# A nanobody on the histidine–arginine loop of a bacterial cupin

An arginine gives this site its character. It sits in a loop of the target, directly after a histidine, and offers a binder a positive charge to answer. A proline and a methionine precede the pair, and a second arginine lies on a nearby strand. The target is a cupin domain-containing protein from Chloroflexota, perhaps one domain of it. The binder is a nanobody, a single antibody domain that makes contact mainly through three loops, CDR1 to CDR3.

Every structure and binding effect described here was computed from modelled structures; none was measured.

Target sequence: MNDNNFLSSGMVDPVEMLPGVHRRTMVTTDDMMLVEITLDKGAVVPMHRHANHQVGYVISGEIELTIDGVVRVCKPGDSYAMPGNVDHRALAVTDCLVIDIFAPPREDYR

Starting nanobody: QVQLQESGGGLVQAGGSLRLSCAASGNIVRLYNMGWYRQAPGKEREFVAAITDGGTTDYADSVKGRFTISRDNAKNTVYLQMNSLKPEDTAVYYCASEIFDYWGQGTQVTVSS

This is the structural model for those sequences.
Amino acid sequence: MNDNNFLSSGMVDPVEMLPGVHRRTMVTTDDMMLVEITLDKGAVVPMHRHANHQVGYVISGEIELTIDGVVRVCKPGDSYAMPGNVDHRALAVTDCLVIDIFAPPREDYR
Amino acid sequence: QVQLQESGGGLVQAGGSLRLSCAASGNIVRLYNMGWYRQAPGKEREFVAAITDGGTTDYADSVKGRFTISRDNAKNTVYLQMNSLKPEDTAVYYCASEIFDYWGQGTQVTVSS
Repeated sequence: MNDNNFLSSGMVDPVEMLPGVHRRTMVTTDDMMLVEITLDKGAVVPMHRHANHQVGYVISGEIELTIDGVVRVCKPGDSYAMPGNVDHRALAVTDCLVIDIFAPPREDYR
Repeated sequence: QVQLQESGGGLVQAGGSLRLSCAASGNIVRLYNMGWYRQAPGKEREFVAAITDGGTTDYADSVKGRFTISRDNAKNTVYLQMNSLKPEDTAVYYCASEIFDYWGQGTQVTVSS
């Protein structure tokens, strides 16, 4: 694990979470964790929930998010939030790259 | 560590039904999410169904209306009721948990015409 306060994407090997979905766990503090997620076109993160609060931001591509039953296609520059224990899912409309921040950190992503 | 064990696979004729089960064991603290994926020969593993511990479900388009996912939280067990089976449902079915940090070994489902 890199303990520096600075971490470039190229320094972190991606981990396949699901078919077509990869994460790079970037910097983490005591209270929050930043994660880069890439999704291949058509990839699905099925409906799920977790106790961690999550916010995110679309860097590139288009991603359809369902959050607490509300469906939106998010595009570069759009942000989203999943408060703790809220059901959500994702469908990559194109190849996409998003940044997700979790509070508290996802222990399973360390 | 969580271990997942699938059961209920087998050979069935088209139009038939099967019920798959997946039991979780080991160091279980909390399982929010359980689900099923499948992999047919020569194809990539694909999403089938998912369910949260609150009962919210999700399905691949190809199985909607034919497959039903359910769970028994007290037993840490997820089920997949597969009805109106087609030869294209032939695959190894994998149980998964926690956005796929944990996977079972798979159970073969073969649907003959």

Numbering runs sequentially along each chain, so the nanobody numbers follow no antibody scheme. Mutations are always in the nanobody, and each is written as the old residue, its position and the new residue. Each round began from the parent sequence, the best design so far, and a change was carried forward only if it was predicted to bind better.

## The Arg49 loop and its surroundings

In the starting model, the binder's Asp53 formed a salt bridge with the target's Arg49, and its Tyr32 packed against the same residue. Binder Asp58 paired with target Arg89, while binder Thr56 hydrogen-bonded to target Asp87. The framework residues Tyr37 and Phe47 covered the target's Leu18, Pro19 and Pro46.

The first round combined p.Asp53Asn in CDR2 with p.Phe100His in CDR3. Asp53 held the salt bridge to the target's Arg49, and Phe100 packed on its Leu18 and Pro46. With both mutations, binding was predicted to weaken greatly. The model could not place the variant reliably, so its new contacts are unknown. Asparagine has no charge to offer Arg49, a plausible cost, but the two changes cannot be separated.

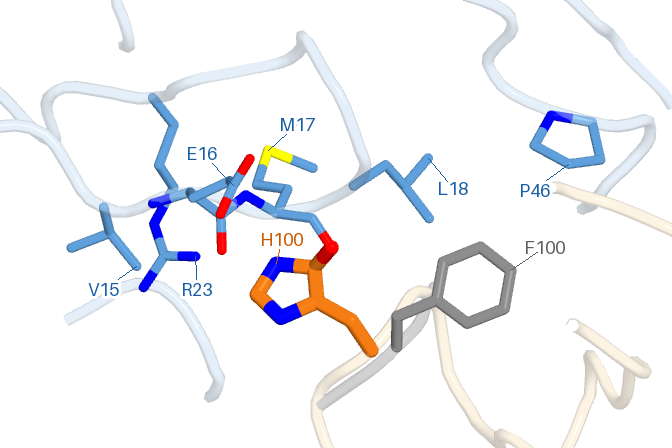
Close-up of p.Phe100His, with the old side chain in gray, the new one in orange and target residues including Met17, Leu18 and Pro46 in blue. Throughout, dashed lines are the polar contacts of just the one model drawn; some don't hold up in repeat predictions, and the text doesn't count them.

The second round tested p.Ala50Ile in CDR2. Ala50 is a small residue that made only slight contact with the target's Pro46 and Met47. For this mutation, the model expected binding to fall, and by a wide margin. No dependable placement emerged. The likely problem is size: isoleucine is much bulkier than alanine, and this spot lies close to the target.

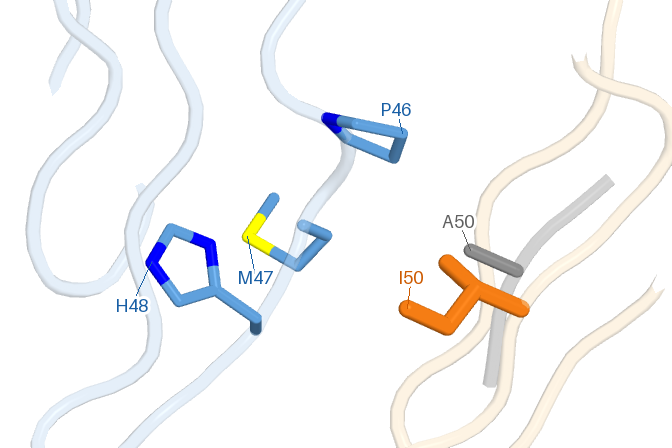
Close-up of p.Ala50Ile beside the target's Pro46, Met47 and His48.

Next came p.Asn33Lys in CDR1 with p.Thr52Ile in CDR2. Both original residues packed on the target's His48, and the Asn33 side chain also hydrogen-bonded to the backbone of Arg49. Binding after this pair was predicted to be far worse than that of the parent sequence. The modelled position was too uncertain to read contacts from. Lysine would bring a positive charge towards Arg49, which may have hurt, though the isoleucine could share the blame.

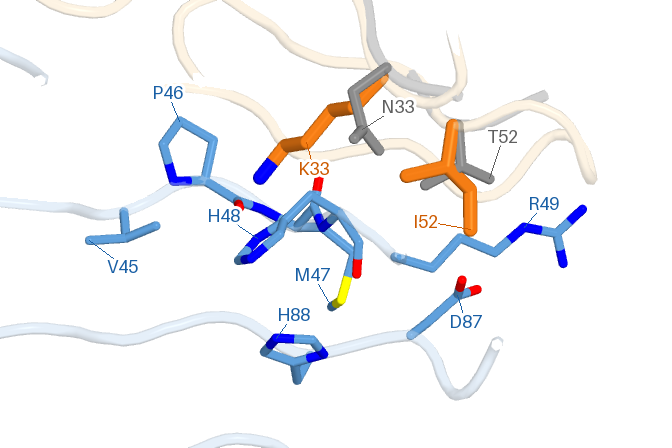
Close-up of p.Thr52Ile and p.Asn33Lys laid onto the earlier design's pose, with target residues including Met47, His48, Arg49 and Asp87.

The fourth round paired p.Gly54Leu with p.Asp58Ser, both in CDR2. Gly54 only grazed the target's Arg49. Asp58 did far more: it formed a salt bridge with Arg89, packed on Met47 and Arg89, and hydrogen-bonded through its side chain to the Met47 backbone. The variant behaved as a severely compromised binder in the predictions, again without a trustworthy pose. Serine cannot supply the negative charge that faced Arg89, which probably contributed; the effect of leucine at 54 remains unknown.

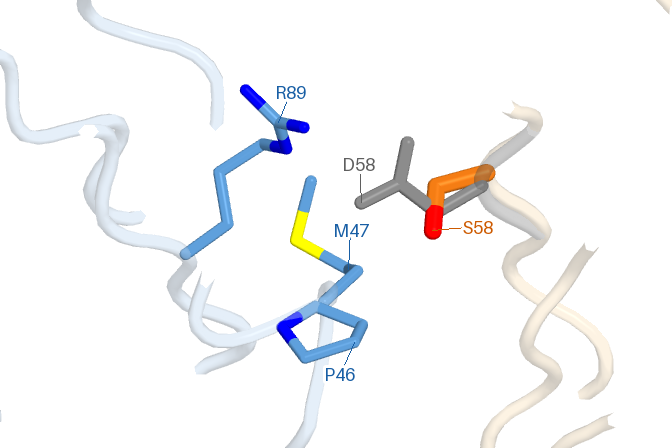
Close-up of p.Asp58Ser laid onto the earlier design's pose, near the target's Pro46, Met47 and Arg89.

## CDR1 and CDR2 over His48

The parent sequence was still the starting design when p.Arg30Ser and p.Asn33Phe were made together in CDR1. Arg30 had no steady contact with the target, whereas Asn33 packed on His48 and hydrogen-bonded to the Arg49 backbone. With these mutations, predicted binding weakened sharply. The complex could not be modelled with assurance. Phenylalanine is larger than asparagine and has no side-chain group to replace that hydrogen bond, so position 33 is the likelier source of the loss, although the pair was not split.

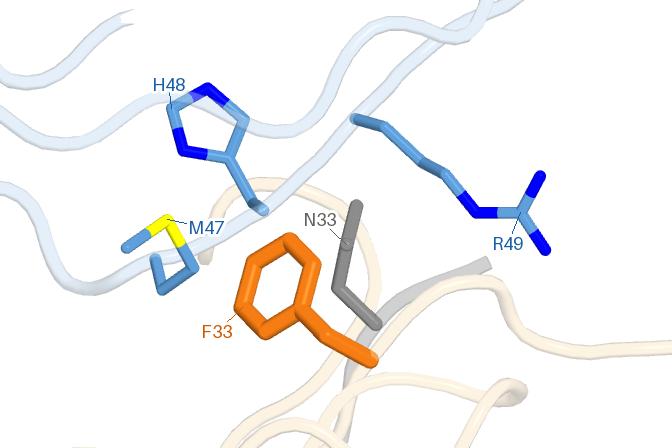
Close-up of p.Asn33Phe with the target's Met47, His48 and Arg49.

The next round joined p.Gly54Gln in CDR2 to p.Phe100Leu in CDR3. Gly54 had only a marginal contact with the target's Arg49; Phe100 covered Leu18 and Pro46. For the double mutant, the model expected binding to fall a long way. It gave no firm position for either new side chain. Leucine is still hydrophobic, so lost greasiness at 100 is not an obvious explanation, and the contacts do not settle which change mattered.

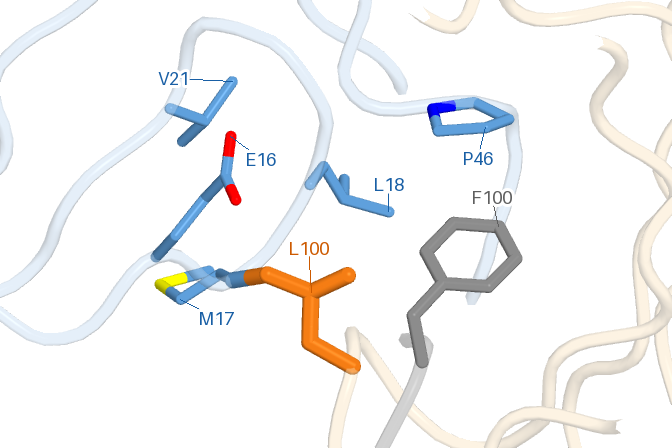
Close-up of p.Phe100Leu with target residues including Met17, Leu18 and Pro46.

Then p.Thr52Ile returned, this time with p.Asp53Glu beside it. Thr52 packed on the target's His48, and Asp53 held the salt bridge to Arg49. Binding after the two mutations was predicted to be worse than that of the parent sequence, a plain loss rather than a drastic one. The new contacts could not be assigned. Glutamate keeps the negative charge but is longer, while isoleucine gives up threonine's hydroxyl; either difference could be responsible.

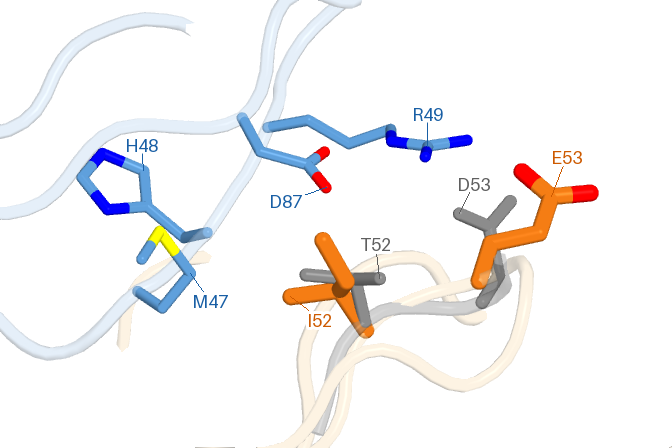
Close-up of p.Thr52Ile and p.Asp53Glu with the target's Met47, His48, Arg49 and Asp87.

Position 50 was tested again with p.Ala50Tyr. The alanine being replaced touched the target's Pro46 and Met47 only lightly. The variant behaved as a badly compromised binder, according to the model, and its arrangement at the interface stayed unresolved. Tyrosine is aromatic and carries a hydroxyl, unlike isoleucine, yet both are far larger than alanine. Bulk is therefore the simplest inference for both results.

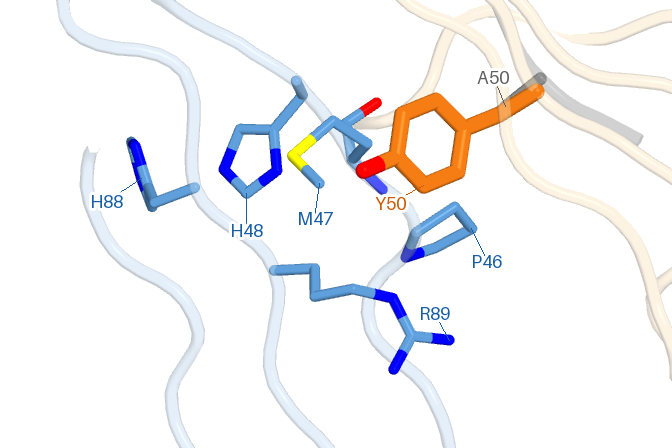
Close-up of p.Ala50Tyr laid onto the earlier design's pose, near target residues including Pro46, Met47 and His48.

In p.Asn33Glu, the CDR1 asparagine that packed on the target's His48 and hydrogen-bonded to the Arg49 backbone was replaced on its own. With this mutation, binding was predicted to weaken greatly. No reliable contacts could be drawn from the model. An acid near Arg49 might sound attractive, so charge alone does not explain the loss; glutamate's greater length may be part of it.

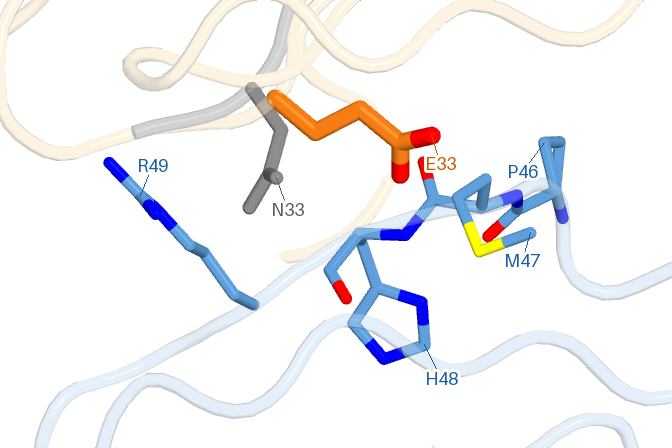
Close-up of p.Asn33Glu laid onto the earlier design's pose, with the target's Pro46, Met47, His48 and Arg49.

## The CDR3 tip and its neighbors

The next mutation, p.Ile99Asn, lay in CDR3. Ile99 packed its hydrophobic side chain on the target's His48. For this mutation, the model expected binding to hold at about the parent's level, so the parent was kept. Asn99 was modelled hydrogen-bonding to the target's Arg106 and Asp108, and the binder's Thr52 gained packing on Met47. The new polar contacts may have made up for the lost hydrophobic one.

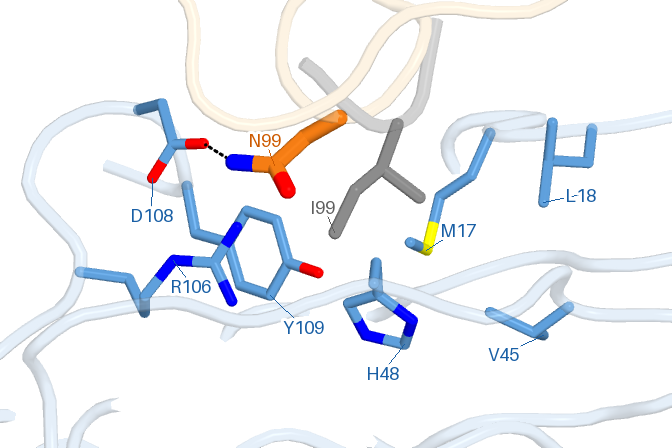
Close-up of p.Ile99Asn with target residues including His48, Arg106 and Asp108.

Back in CDR2, p.Asp58Arg reversed the charge at the residue that bridged to the target's Arg89 and hydrogen-bonded to the Met47 backbone. Binding after this single mutation was predicted to be far worse than that of the parent sequence. The variant's own contacts could not be established. The probable reason is electrostatic: an arginine here would face another arginine instead of pairing with it.

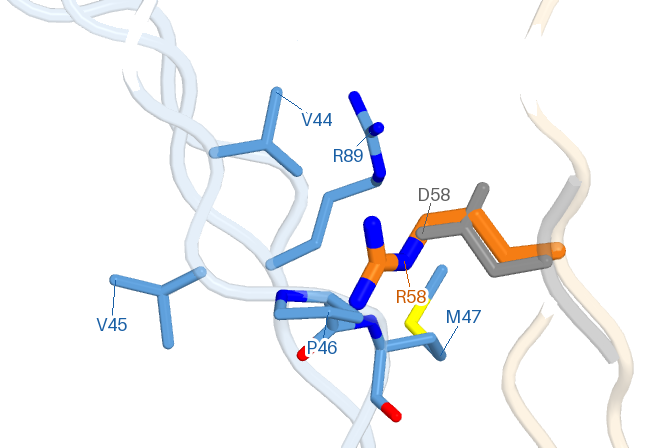
Close-up of p.Asp58Arg laid onto the earlier design's pose, near target residues including Pro46, Met47 and Arg89.

The following round combined p.Asn33Asp in CDR1 with p.Ile99Leu in CDR3. Both original residues packed on the target's His48, and Asn33 added its hydrogen bond to the Arg49 backbone. The variant behaved as a much poorer binder in the predictions, with no settled pose. Leucine closely resembles isoleucine in size and polarity, so the change at 33 is the more suspect, but this pair alone cannot prove it.

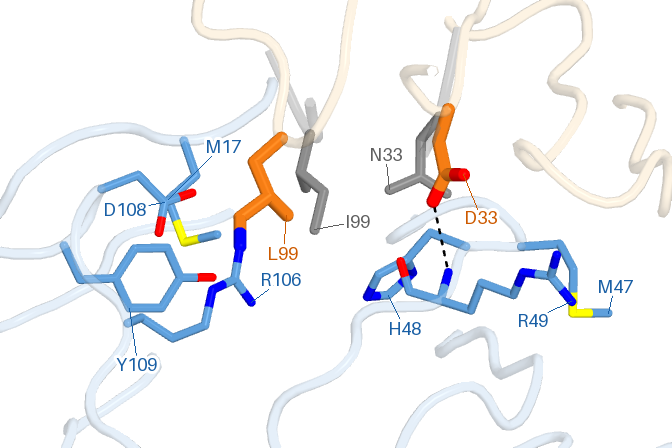
Close-up of p.Ile99Leu and p.Asn33Asp with target residues including His48, Arg49, Arg106 and Asp108.

Phe100 was then changed alone, as p.Phe100Pro. The aromatic ring had packed on the target's Leu18 and Pro46. With proline there, predicted binding held steady, and the parent did not change. Pro100 made only a faint contact with the target's Met17. The lost packing would suggest a penalty, yet none was predicted, and the contacts do not show what compensated.

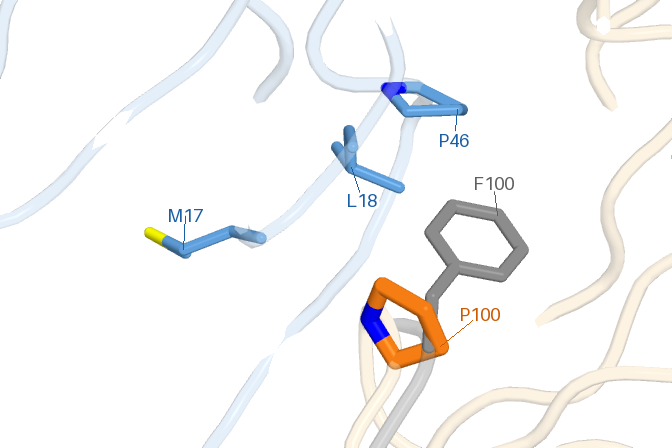
Close-up of p.Phe100Pro with the target's Met17, Leu18 and Pro46.

The next pair was p.Tyr32His in CDR1 and p.Ile99Tyr in CDR3. Tyr32 packed on the target's Arg49, and Ile99 on its His48. For the double mutant, the model expected binding to stay about level, so neither change was kept. His32 had no lasting contact with the target, while Tyr99 packed on His48, His50 and Arg106. Binder Phe47 also reached the target's Val44, and binder Thr52 its Met47. The larger aromatic surface at 99 may have offset the contact lost at 32.

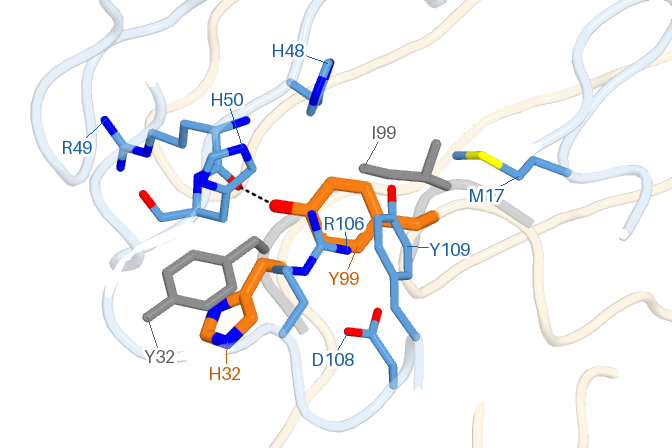
Close-up of p.Ile99Tyr and p.Tyr32His with target residues including His48, Arg49, His50 and Arg106.

## From the rim to the base of CDR2

Another pair followed: p.Tyr32Asn in CDR1 and p.Asp101Asn in CDR3. Tyr32 packed on the target's Arg49, while Asp101 sat near the target's Asp108, negative charge against negative charge. Binding after these mutations was predicted to be better than that of the parent sequence, and both were carried forward. Asn32 made no stable contact and Asn101 only brushed Met17, while binder Thr52 gained packing on Met47. Relief of the like-charge clash is a reasonable inference, but the two mutations were never tested apart.

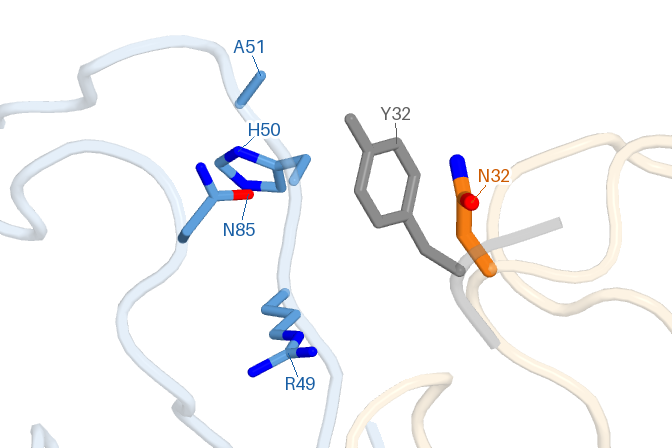
Close-up of p.Tyr32Asn with the target's Arg49, His50, Ala51 and Asn85.

On this new parent, p.Asn33Asp was tried alone. Asn33 still packed on the target's His48 and hydrogen-bonded to the Arg49 backbone. The variant behaved as a compromised binder in the model, a clear loss though not an extreme one, and was set aside. Asp33 kept its packing on His48 but not the hydrogen bond, and binder Phe100 gained contact with the target's Met17. The missing hydrogen bond probably outweighed that gain.

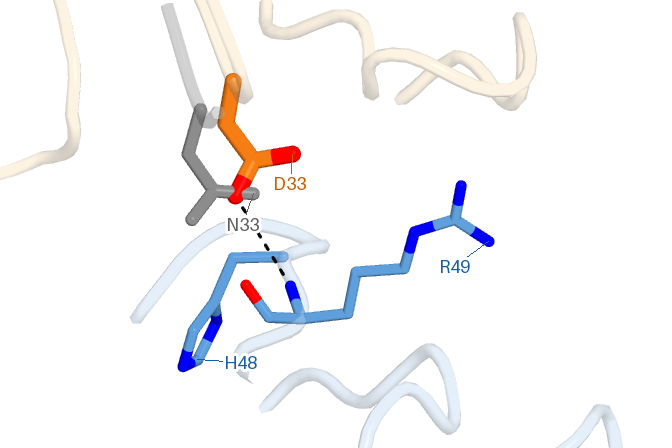
Close-up of p.Asn33Asp with the target's His48 and Arg49.

From the same parent, the next round made p.Thr52Ser in CDR2. In the parent, Thr52 packed on the target's Met47 and His48. With serine, binding was predicted to improve greatly, and the mutation was carried forward. Ser52 kept both packing contacts and added a hydrogen bond to Asp87. Binder Thr56 also gained packing on Met47, while binder Asp53 now packed on Arg49 without its salt bridge. A smaller side chain that keeps its hydroxyl seems to suit this spot.

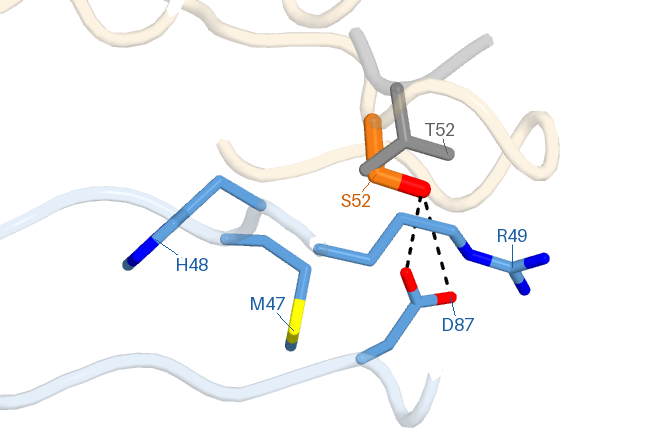
Close-up of p.Thr52Ser with the target's Met47, His48, Arg49 and Asp87.

That design, carrying p.Tyr32Asn, p.Thr52Ser and p.Asp101Asn, was the best of the run. It was predicted to bind far better than the starting nanobody, with a confidently modelled interface.

Final nanobody: QVQLQESGGGLVQAGGSLRLSCAASGNIVRLNNMGWYRQAPGKEREFVAAISDGGTTDYADSVKGRFTISRDNAKNTVYLQMNSLKPEDTAVYYCASEIFNYWGQGTQVTVSS

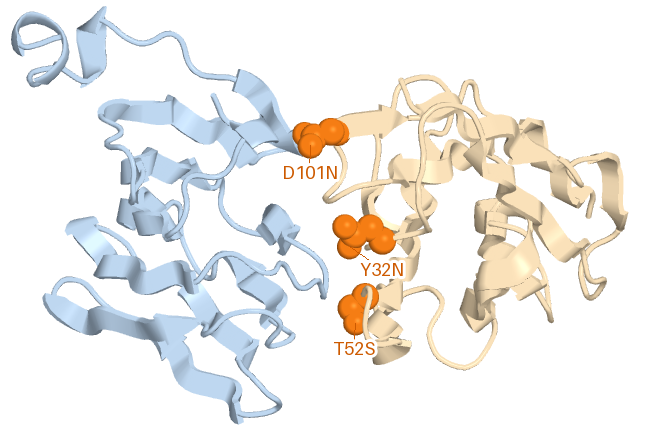
The whole final complex, with the target in pale blue, the binder in pale orange and the side chains that differ from the start as orange spheres.

## What this site asks of a binder

The predictions favor a CDR2 that stays small and polar where it meets the target's Met47, His48 and Asp87. Serine at binder position 52 did best and threonine was acceptable; isoleucine appeared only in losing pairs, so its own cost is unproven. Position 50 favors alanine, since both larger residues tried there alone were predicted to be very damaging.

Position 58 favors aspartate, which answers the target's Arg89 and reaches the Met47 backbone. Arginine there should be avoided, and serine looked poor, though only alongside another change. At position 33, asparagine is favored for its contacts with His48 and the Arg49 backbone. Glutamate and aspartate each lost when tested alone, while lysine and phenylalanine lost in company.

Position 53 is less certain. Its replacements were never isolated, and the best design lacked the salt bridge to Arg49, so aspartate is a sensible choice rather than a proven need. Glycine at 54 was likewise changed only in pairs.

CDR3 looks more forgiving. Asparagine at 99 and proline at 100 each held binding level, so neither original hydrophobic side chain appears essential. Asparagines at 32 and 101 were favored as a pair, and keeping a negative charge away from the target's Asp108 is a cautious lesson from it. Thr56 and the framework residues Tyr37 and Phe47 were never changed, but they kept their contacts in the final model and are reasonable to leave alone.